The target was the ATP-dependent Clp protease adapter protein ClpS from an unclassified Rhizobium.

Target sequence: MSDNDIALKPKARSKPKLDRPKLYKVILVNDDFTPREFVIMVLKAVFRMSEETGYRVMLTAHKLGTSVVVVCAKDIAETKAKEAVDFGKEAGFPLMFVTEPEE

Starting nanobody (the binder, numbered sequentially along its chain): QVQLVESGGGLVQAGDSLRLSCAASGRTDDILLMGWFRQAPGKERERVASIFMDSSKTDYADSVKGRFTISRDNAKRTLYLQMNTLKPEDTAVYYCAAFVASGRSYWGQGTQVTVSS

Predicted starting complex, target first:
């Protein structure tokens, strides 16, 4: 019987490994009306960035039109984007964050 | 954790001036931005003016630029809105608000400003 223990089939190569959960980007969209200091404030408060990182993200959005803020699970991305947009709305600025799949 | 109390509203004639005050108390160390907002009947609340605590930079709605001035007295923890050359269109309930580092906002109860023509 021992001879055939090796019949341990090669582990079924059908092992795909798919795959991690689909991730989503939170994206800061540049606008001409929200003060830069407020953008950085939101990045620090909602996304827990350092001031330096917040400044770099804000500047990227200013230069390129958009900047990726974070990549995370869909529900977290949507919740954080809504929190950030709502904070801007409460303060009276048209600050916009959107989500899209990372693919 | 931040309490805001507005005062100084009232009934005035077009062209008059009024000064609103907002006393802040509680945990004011975390406030990053303060502002004045207003809501007229049948309209959405709109930003009037804001001031950043660190830089003292100010921002104003176009409709009030040159007429209104936001300022503060750190020793008294008080925010002000000087409103000059008032117009009937400025009639609204005016609110003081504070935006803190945790991402939360705090609002006062509002004070009515009525400008008769």
């Amino acid at each position: 019987m021992s001879d055939n223990d090796i019949a341990l089939k090669p582990k079924a190569r059908s092992k795909p490994k798919l795959d991690r959960p689909k991730l989503y980007k939170v994206i800061l969209v540049n606008d001409d009306f929200t003060p830069r200091e407020f953008v950085i404030m939101v990045l620090k408060a909602v996304f827990r960035m350092s001031e330096e990182t917040g400044y770099r993200v804000m500047l990227t959005a200013h230069k390129l039109g958009t900047s990726v803020v974070v990549v995370c699970a869909k529900d977290i991305a949507e919740t954080k984007a809504k929190e950030a947009v709502d904070f801007g709305k409460e303060a009276g600025f048209p600050l916009m964050f959107v989500t899209e799949p990372e693919e | 954790q931040v309490q805001l109390v507005e005062s100084g509203g009232g009934l005035v004639q077009a062209g008059d001036s009024l000064r609103l005050s907002c006393a802040a108390s509680g945990r004011t160390d975390d406030i990053l931005l303060m502002g004045w907002f207003r809501q007229a009947p049948g309209k959405e609340r709109e930003r009037v003016a804001s001031i950043f605590m660190d830089s003292s930079k100010t921002d104003y709605a176009d409709s009030v630029k040159g007429r209104f001035t936001i300022s503060r007295d750190n020793a008294k923890r008080t925010l002000y809105l000087q409103m000059n050359t008032l117009k009937p269109e400025d009639t609204a309930v005016y609110y003081c608000a504070a935006f803190v580092a945790s991402g939360r906002s705090y609002w006062g109860q509002g004070t009515q400003v009525t400008v008769s023509s």

All structures and binding changes described here were predicted by computation, and none was measured.

The first variant combined S50L in CDR2 with G103S in CDR3, and predicted binding was improved. S50 had only grazed the target's loop residue F93, whereas leucine settled against its ring. G103 had lain lightly on target A45 and F87, whereas serine hydrogen-bonded to target E83 and rested against E83 and F87. Either the nonpolar contact or the hydrogen bond could have contributed. Both mutations were kept, and this variant became the incumbent, the best design so far.

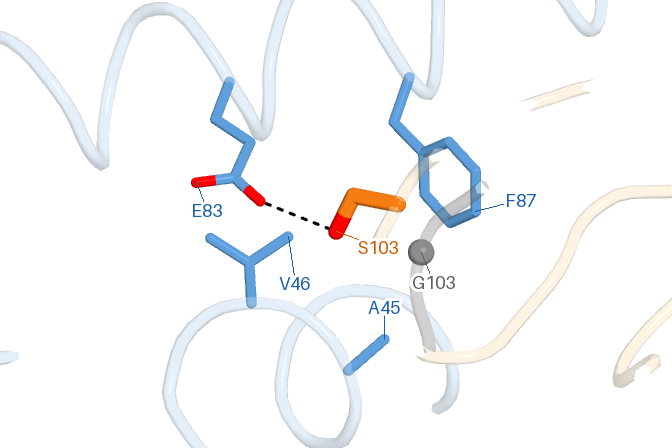
G103S near target A45, V46, E83 and F87, with the old side chain in gray, the new one in orange and target residues in blue. Dashes in these pictures mark polar contacts in a single prediction; the text goes by what most predictions agree on, which may be fewer bonds.

With L33V in CDR1 and V100L and S105A in CDR3, predicted binding was greatly reduced. L33 had covered the target's helical residues F38 and M41, but the shorter valine reached only M41. A105 touched target E90 without serine's hydrogen bond, and position 100 remained peripheral. New hydrogen bonds elsewhere, including one from binder W107 to E90, apparently did not compensate.

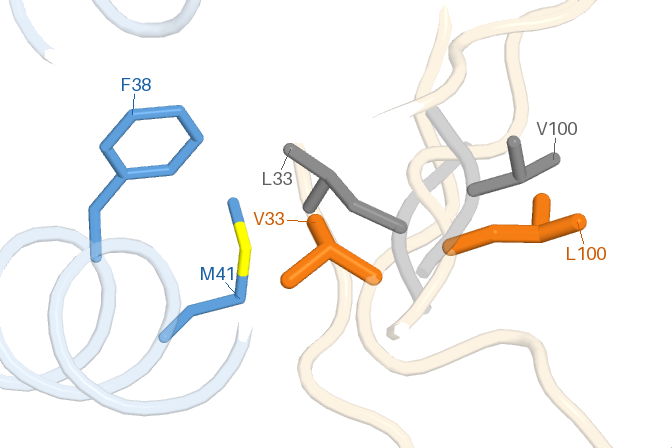
L33V and V100L, shown with target F38 and M41.

A variant carrying L33R and the CDR2 mutation D59R ranked far lower than the incumbent. It could not be placed reliably on the target, so its contacts were unknown. A charged arginine would plausibly suit the nonpolar F38 and M41 less well than leucine did, although the change at binder D59, on the fringe of target P35 and F93, could also have mattered.

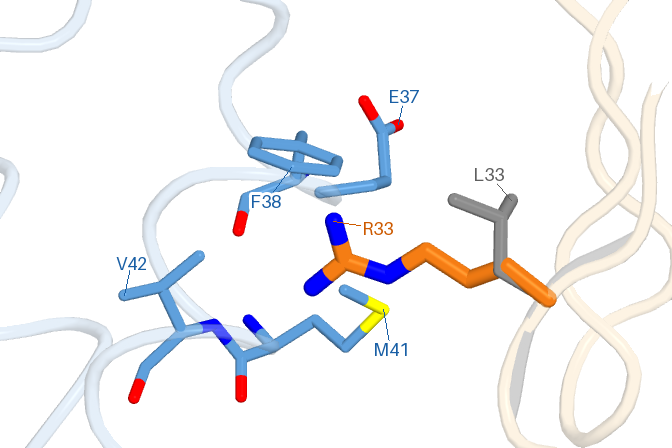
L33R laid onto the earlier design's pose, beside target E37, F38, M41 and V42.

Pairing F99L with S103R in CDR3 sharply reduced predicted binding, and the binding orientation became uncertain. In the incumbent, F99 had spanned target F87, E90 and A91, while S103 bonded to target E83. Removing the ring may have left that helical surface underfilled in this background.

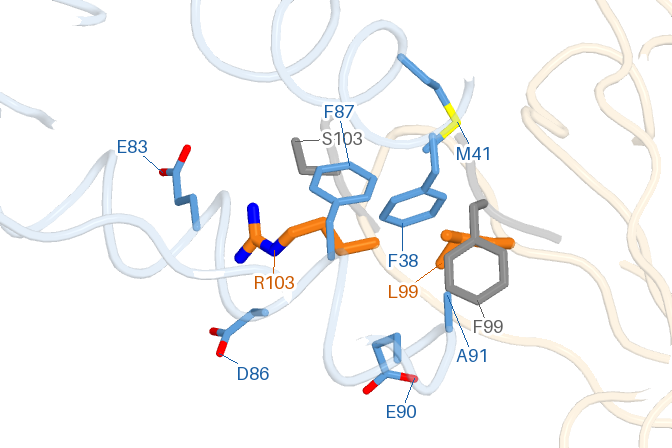
S103R and F99L with target F38, M41, E83, D86, F87, E90 and A91.

F99L and S103R were then combined with S105A, and this variant also ranked far lower. Again no dependable complex emerged. Alanine removed the hydroxyl that had bonded to target E90, but its cost could not be judged because the other two mutations had already fared poorly without it.

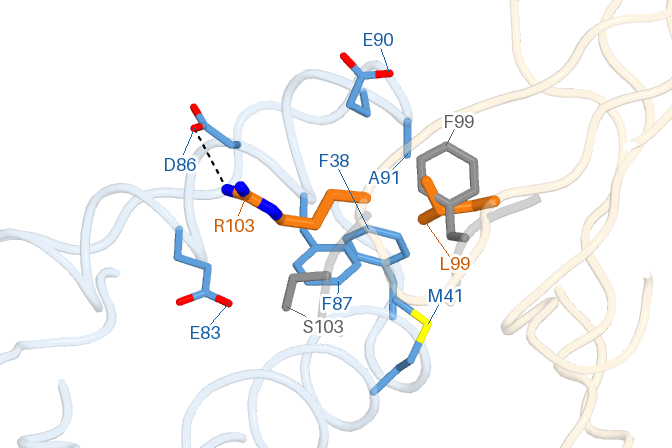
F99L and S103R with target residues including E83, F87, E90 and A91.

The single CDR2 mutation S55T improved predicted binding and was carried forward. Although S55 had hydrogen-bonded to target E37 in the starting design, it had no persistent contact in the incumbent, and neither did threonine. Binder F52 also lost its contact with target M41, so the contacts did not explain the gain.

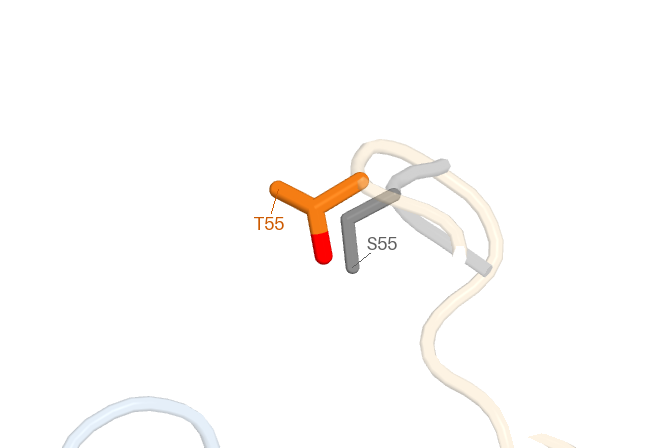
S55T, with no target residue close enough to be drawn.

Introducing V100L and A101Y into CDR3 gave a large reduction in predicted binding. Leucine, like valine, only skimmed target A45 and F87. Tyrosine reached target K44, where alanine had merely brushed A45, but binder S103 lost its contact with target F87. The added bulk may have disturbed how the loop sat on the target.

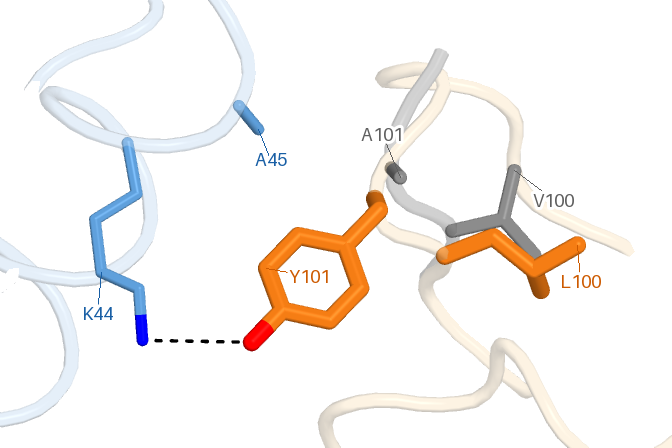
A101Y and V100L near target K44 and A45.

On its own, S103R ranked lower than the incumbent. Arginine formed a salt bridge with target D86 and stayed against target E83, now bonding to its backbone, but gave up serine's contact with F87. Although a positive charge complements these acidic residues, an exposed salt bridge may have been worth less than the close fit it replaced.

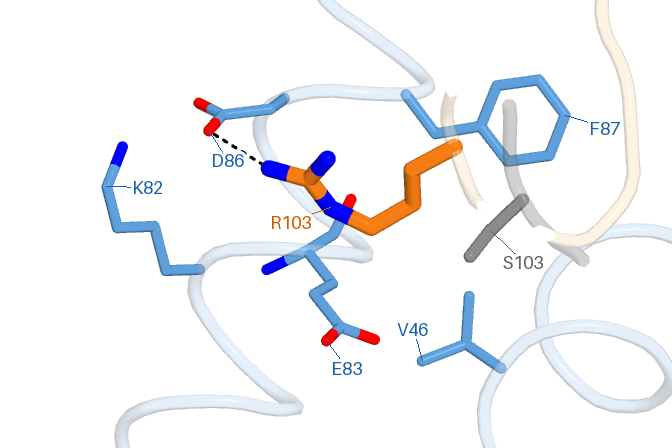
S103R among target V46, K82, E83, D86 and F87.

Predicted binding was also reduced when A101P accompanied S103R. Proline lost alanine's faint contact with target A45, and arginine again engaged target E83 and D86 while leaving F87. The result resembled that of S103R alone, giving no sign that a more rigid loop helped.

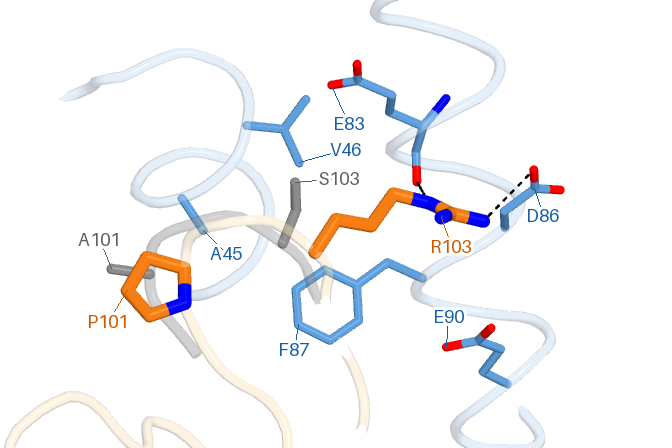
S103R and A101P with target A45, V46, E83, D86, F87 and E90.

The combination of A101Y and S103R ranked lower as well. Tyrosine lay against target A45, and arginine touched target F87 but lacked both the E83 hydrogen bond and the D86 salt bridge. Contact with F87 was thus not enough by itself. Binder F52 regained target M41 here, as it had with A101P and S103R, without lifting either variant above the incumbent.

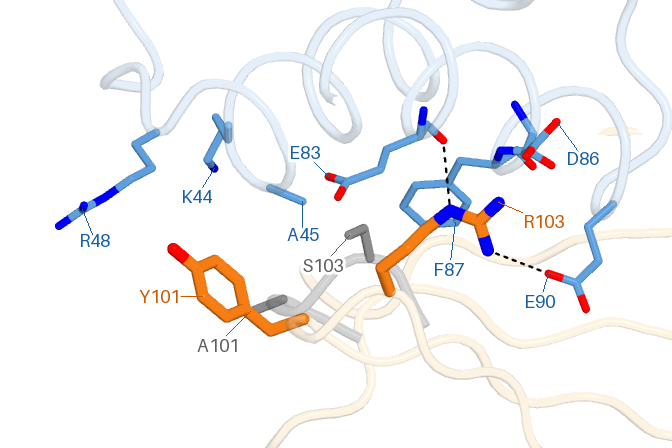
S103R and A101Y with target residues including K44, A45, E83 and F87.

A97F, at the base of CDR3, strongly reduced predicted binding. Alanine had made no lasting contact, and the new ring reached target A91. However, binder F99 lost A91, S103 lost its hydrogen bond to target E83, and framework R47 lost its bond to the backbone of target G92. This suggested that phenylalanines at both 97 and 99 crowded each other and unsettled neighboring contacts.

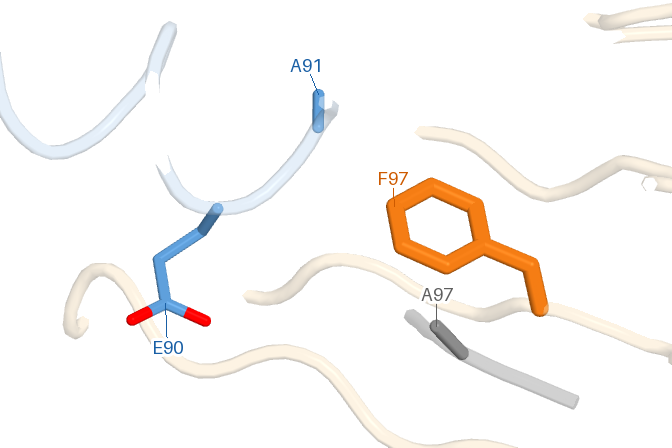
A97F beside target E90 and A91.

The variant with L32I in CDR1, L50N and S103H ranked far lower and yielded no trustworthy placement. Binder L32 had rested on target M41, L50 on F93, and S103 on E83 and F87. Polar asparagine was probably a poor partner for the F93 ring, but the branched isoleucine or bulkier histidine could equally have been responsible.

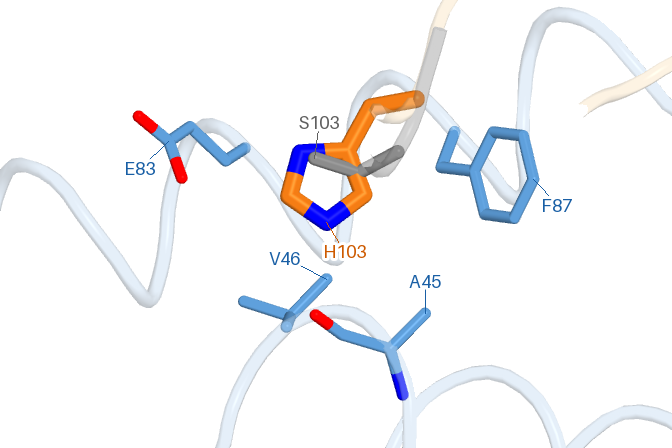
S103H near target A45, V46, E83 and F87.

Three aromatic mutations, L33Y, F52W in CDR2 and R104Y in CDR3, together caused a large drop in predicted binding. The modelled arrangement was too uncertain to assign contacts. Binder L33 and F52 had shared target F38, so enlarging both may have overfilled that part of the interface. R104 had been only marginally in contact with target F87.

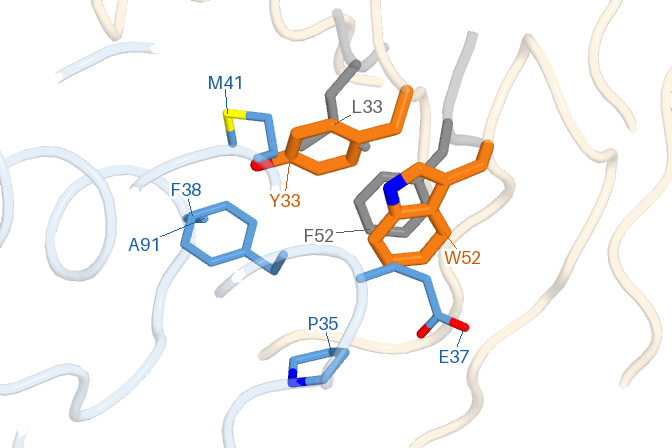
F52W and L33Y with target P35, E37, F38, M41 and A91.

When A97F, F99L and S103R were made together, predicted binding was improved, and all three entered the incumbent. The binder shifted on the target. F97 covered target E90 and A91, while L99 kept F87 and E90 and traded A91 for F38. R103 lay along target E83 and F87 without serine's hydrogen bond. Binder L32, R47 and F52 gained target F87, P35 and M41, respectively, while framework F37 left A91 and R47 lost its bond to G92.

A97F alone, S103R alone and F99L with S103R had all ranked lower, so the mutations appeared to depend on one another. Most plausibly, leucine at 99 made room for a ring at 97, which filled the space that leucine left. Whether R103 helped or was merely tolerated remained unresolved.

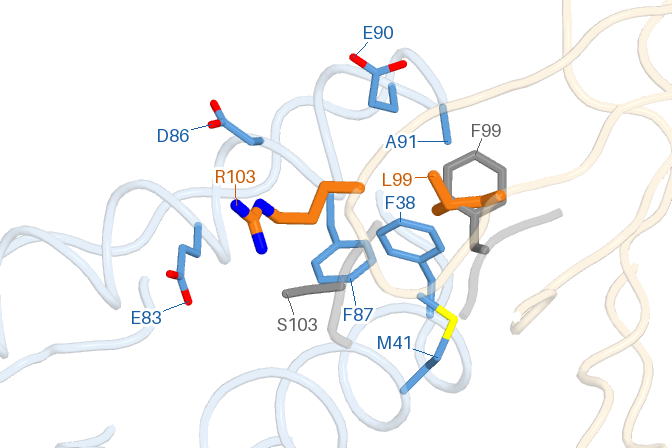
F99L and S103R alongside target F38, M41, E83, D86, F87, E90 and A91.

K57E in CDR2, together with A101L and R103V, ranked far lower than the new incumbent. K57 had formed salt bridges with target E37 and E51, and glutamate replaced these with a negative charge close to E37. Valine kept target E83 and F87 and added D86, while L101 stayed at the margin. Charge repulsion was the likeliest cause, although it was not tested separately.

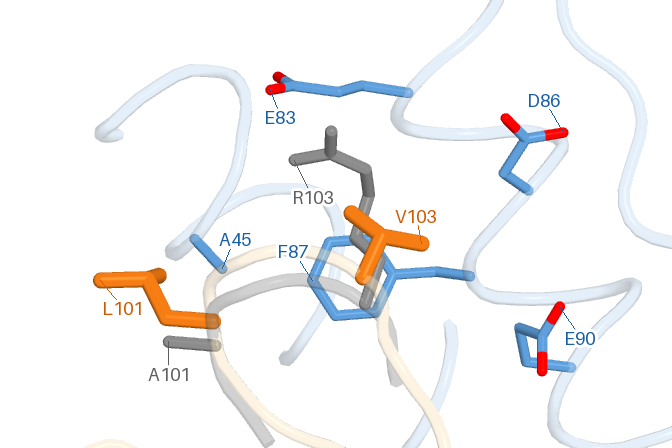
R103V and A101L with target A45, E83, D86, F87 and E90.

Predicted binding was markedly reduced by F52L with R104Y. Leucine retained target E37 and M41 but lost F38, and binder F97 lost target E90. Tyrosine at 104, like arginine, scarcely reached E90. The missing ring-to-ring contact with F38 offered a reasonable explanation, though R104Y could not be excluded.

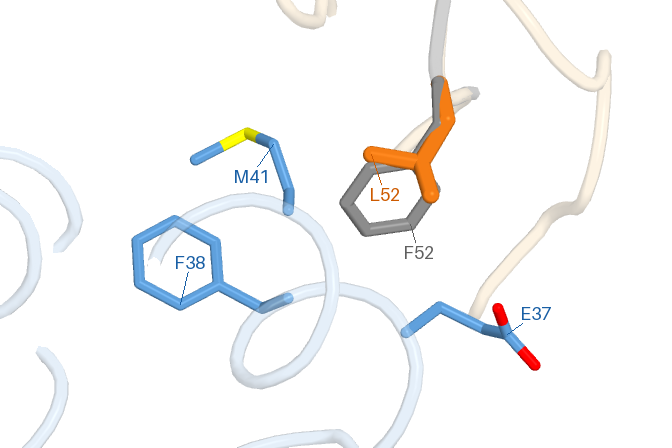
F52L beside target E37, F38 and M41.

The best design overall carried S50L, S55T, A97F, F99L and G103R relative to the start. It ranked far higher than the starting nanobody, and its interface was predicted with confidence.

Final sequence: QVQLVESGGGLVQAGDSLRLSCAASGRTDDILLMGWFRQAPGKERERVALIFMDTSKTDYADSVKGRFTISRDNAKRTLYLQMNTLKPEDTAVYYCFALVASRRSYWGQGTQVTVSS

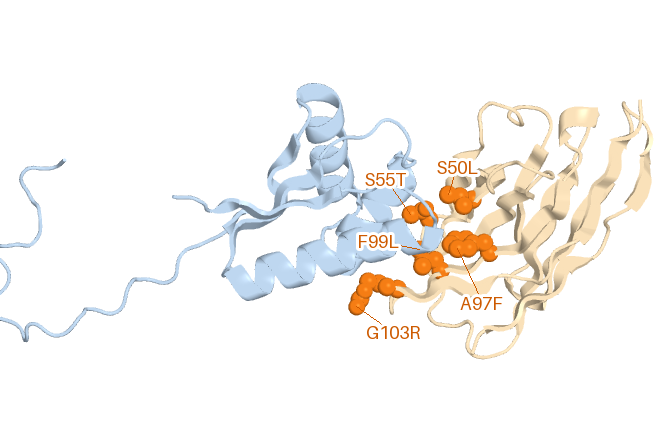
The whole final complex, with the target in pale blue, the binder in pale orange and side chains that differ from the start as orange spheres.

Overall, the predictions favored a closely fitted nonpolar core over the target's helical residues F38, M41, F87 and A91. Leucines at binder positions 32 and 33 and phenylalanine at 52 covered the F38 and M41 side, and leucine at 50 met the target's loop residue F93. Phenylalanine at 97 with leucine at 99 covered A91, E90 and F87, in the presence of R103.

Around this core, the predictions favored polar side chains matched to a largely acidic rim. Binder K57 paired with target E37 and E51, S105 hydrogen-bonded to target E90, and binder D54 paired with target K44 despite lying near E51. Position 103 was best served by a residue touching both target E83 and F87, namely serine with F99 or arginine in the rearranged interface. Threonine was preferred to serine at 55 without an evident contact.

The predictions disfavored phenylalanine at both 97 and 99, and leucine at 99 without the ring at 97. Variants that resized positions 33 or 52, put a polar residue at 50, placed an acid at 57 or enlarged 100 or 101 also ranked lower, though always alongside other mutations. Extra hydrogen bonds or salt bridges did not by themselves improve predicted binding, and neighboring side chains were best judged together.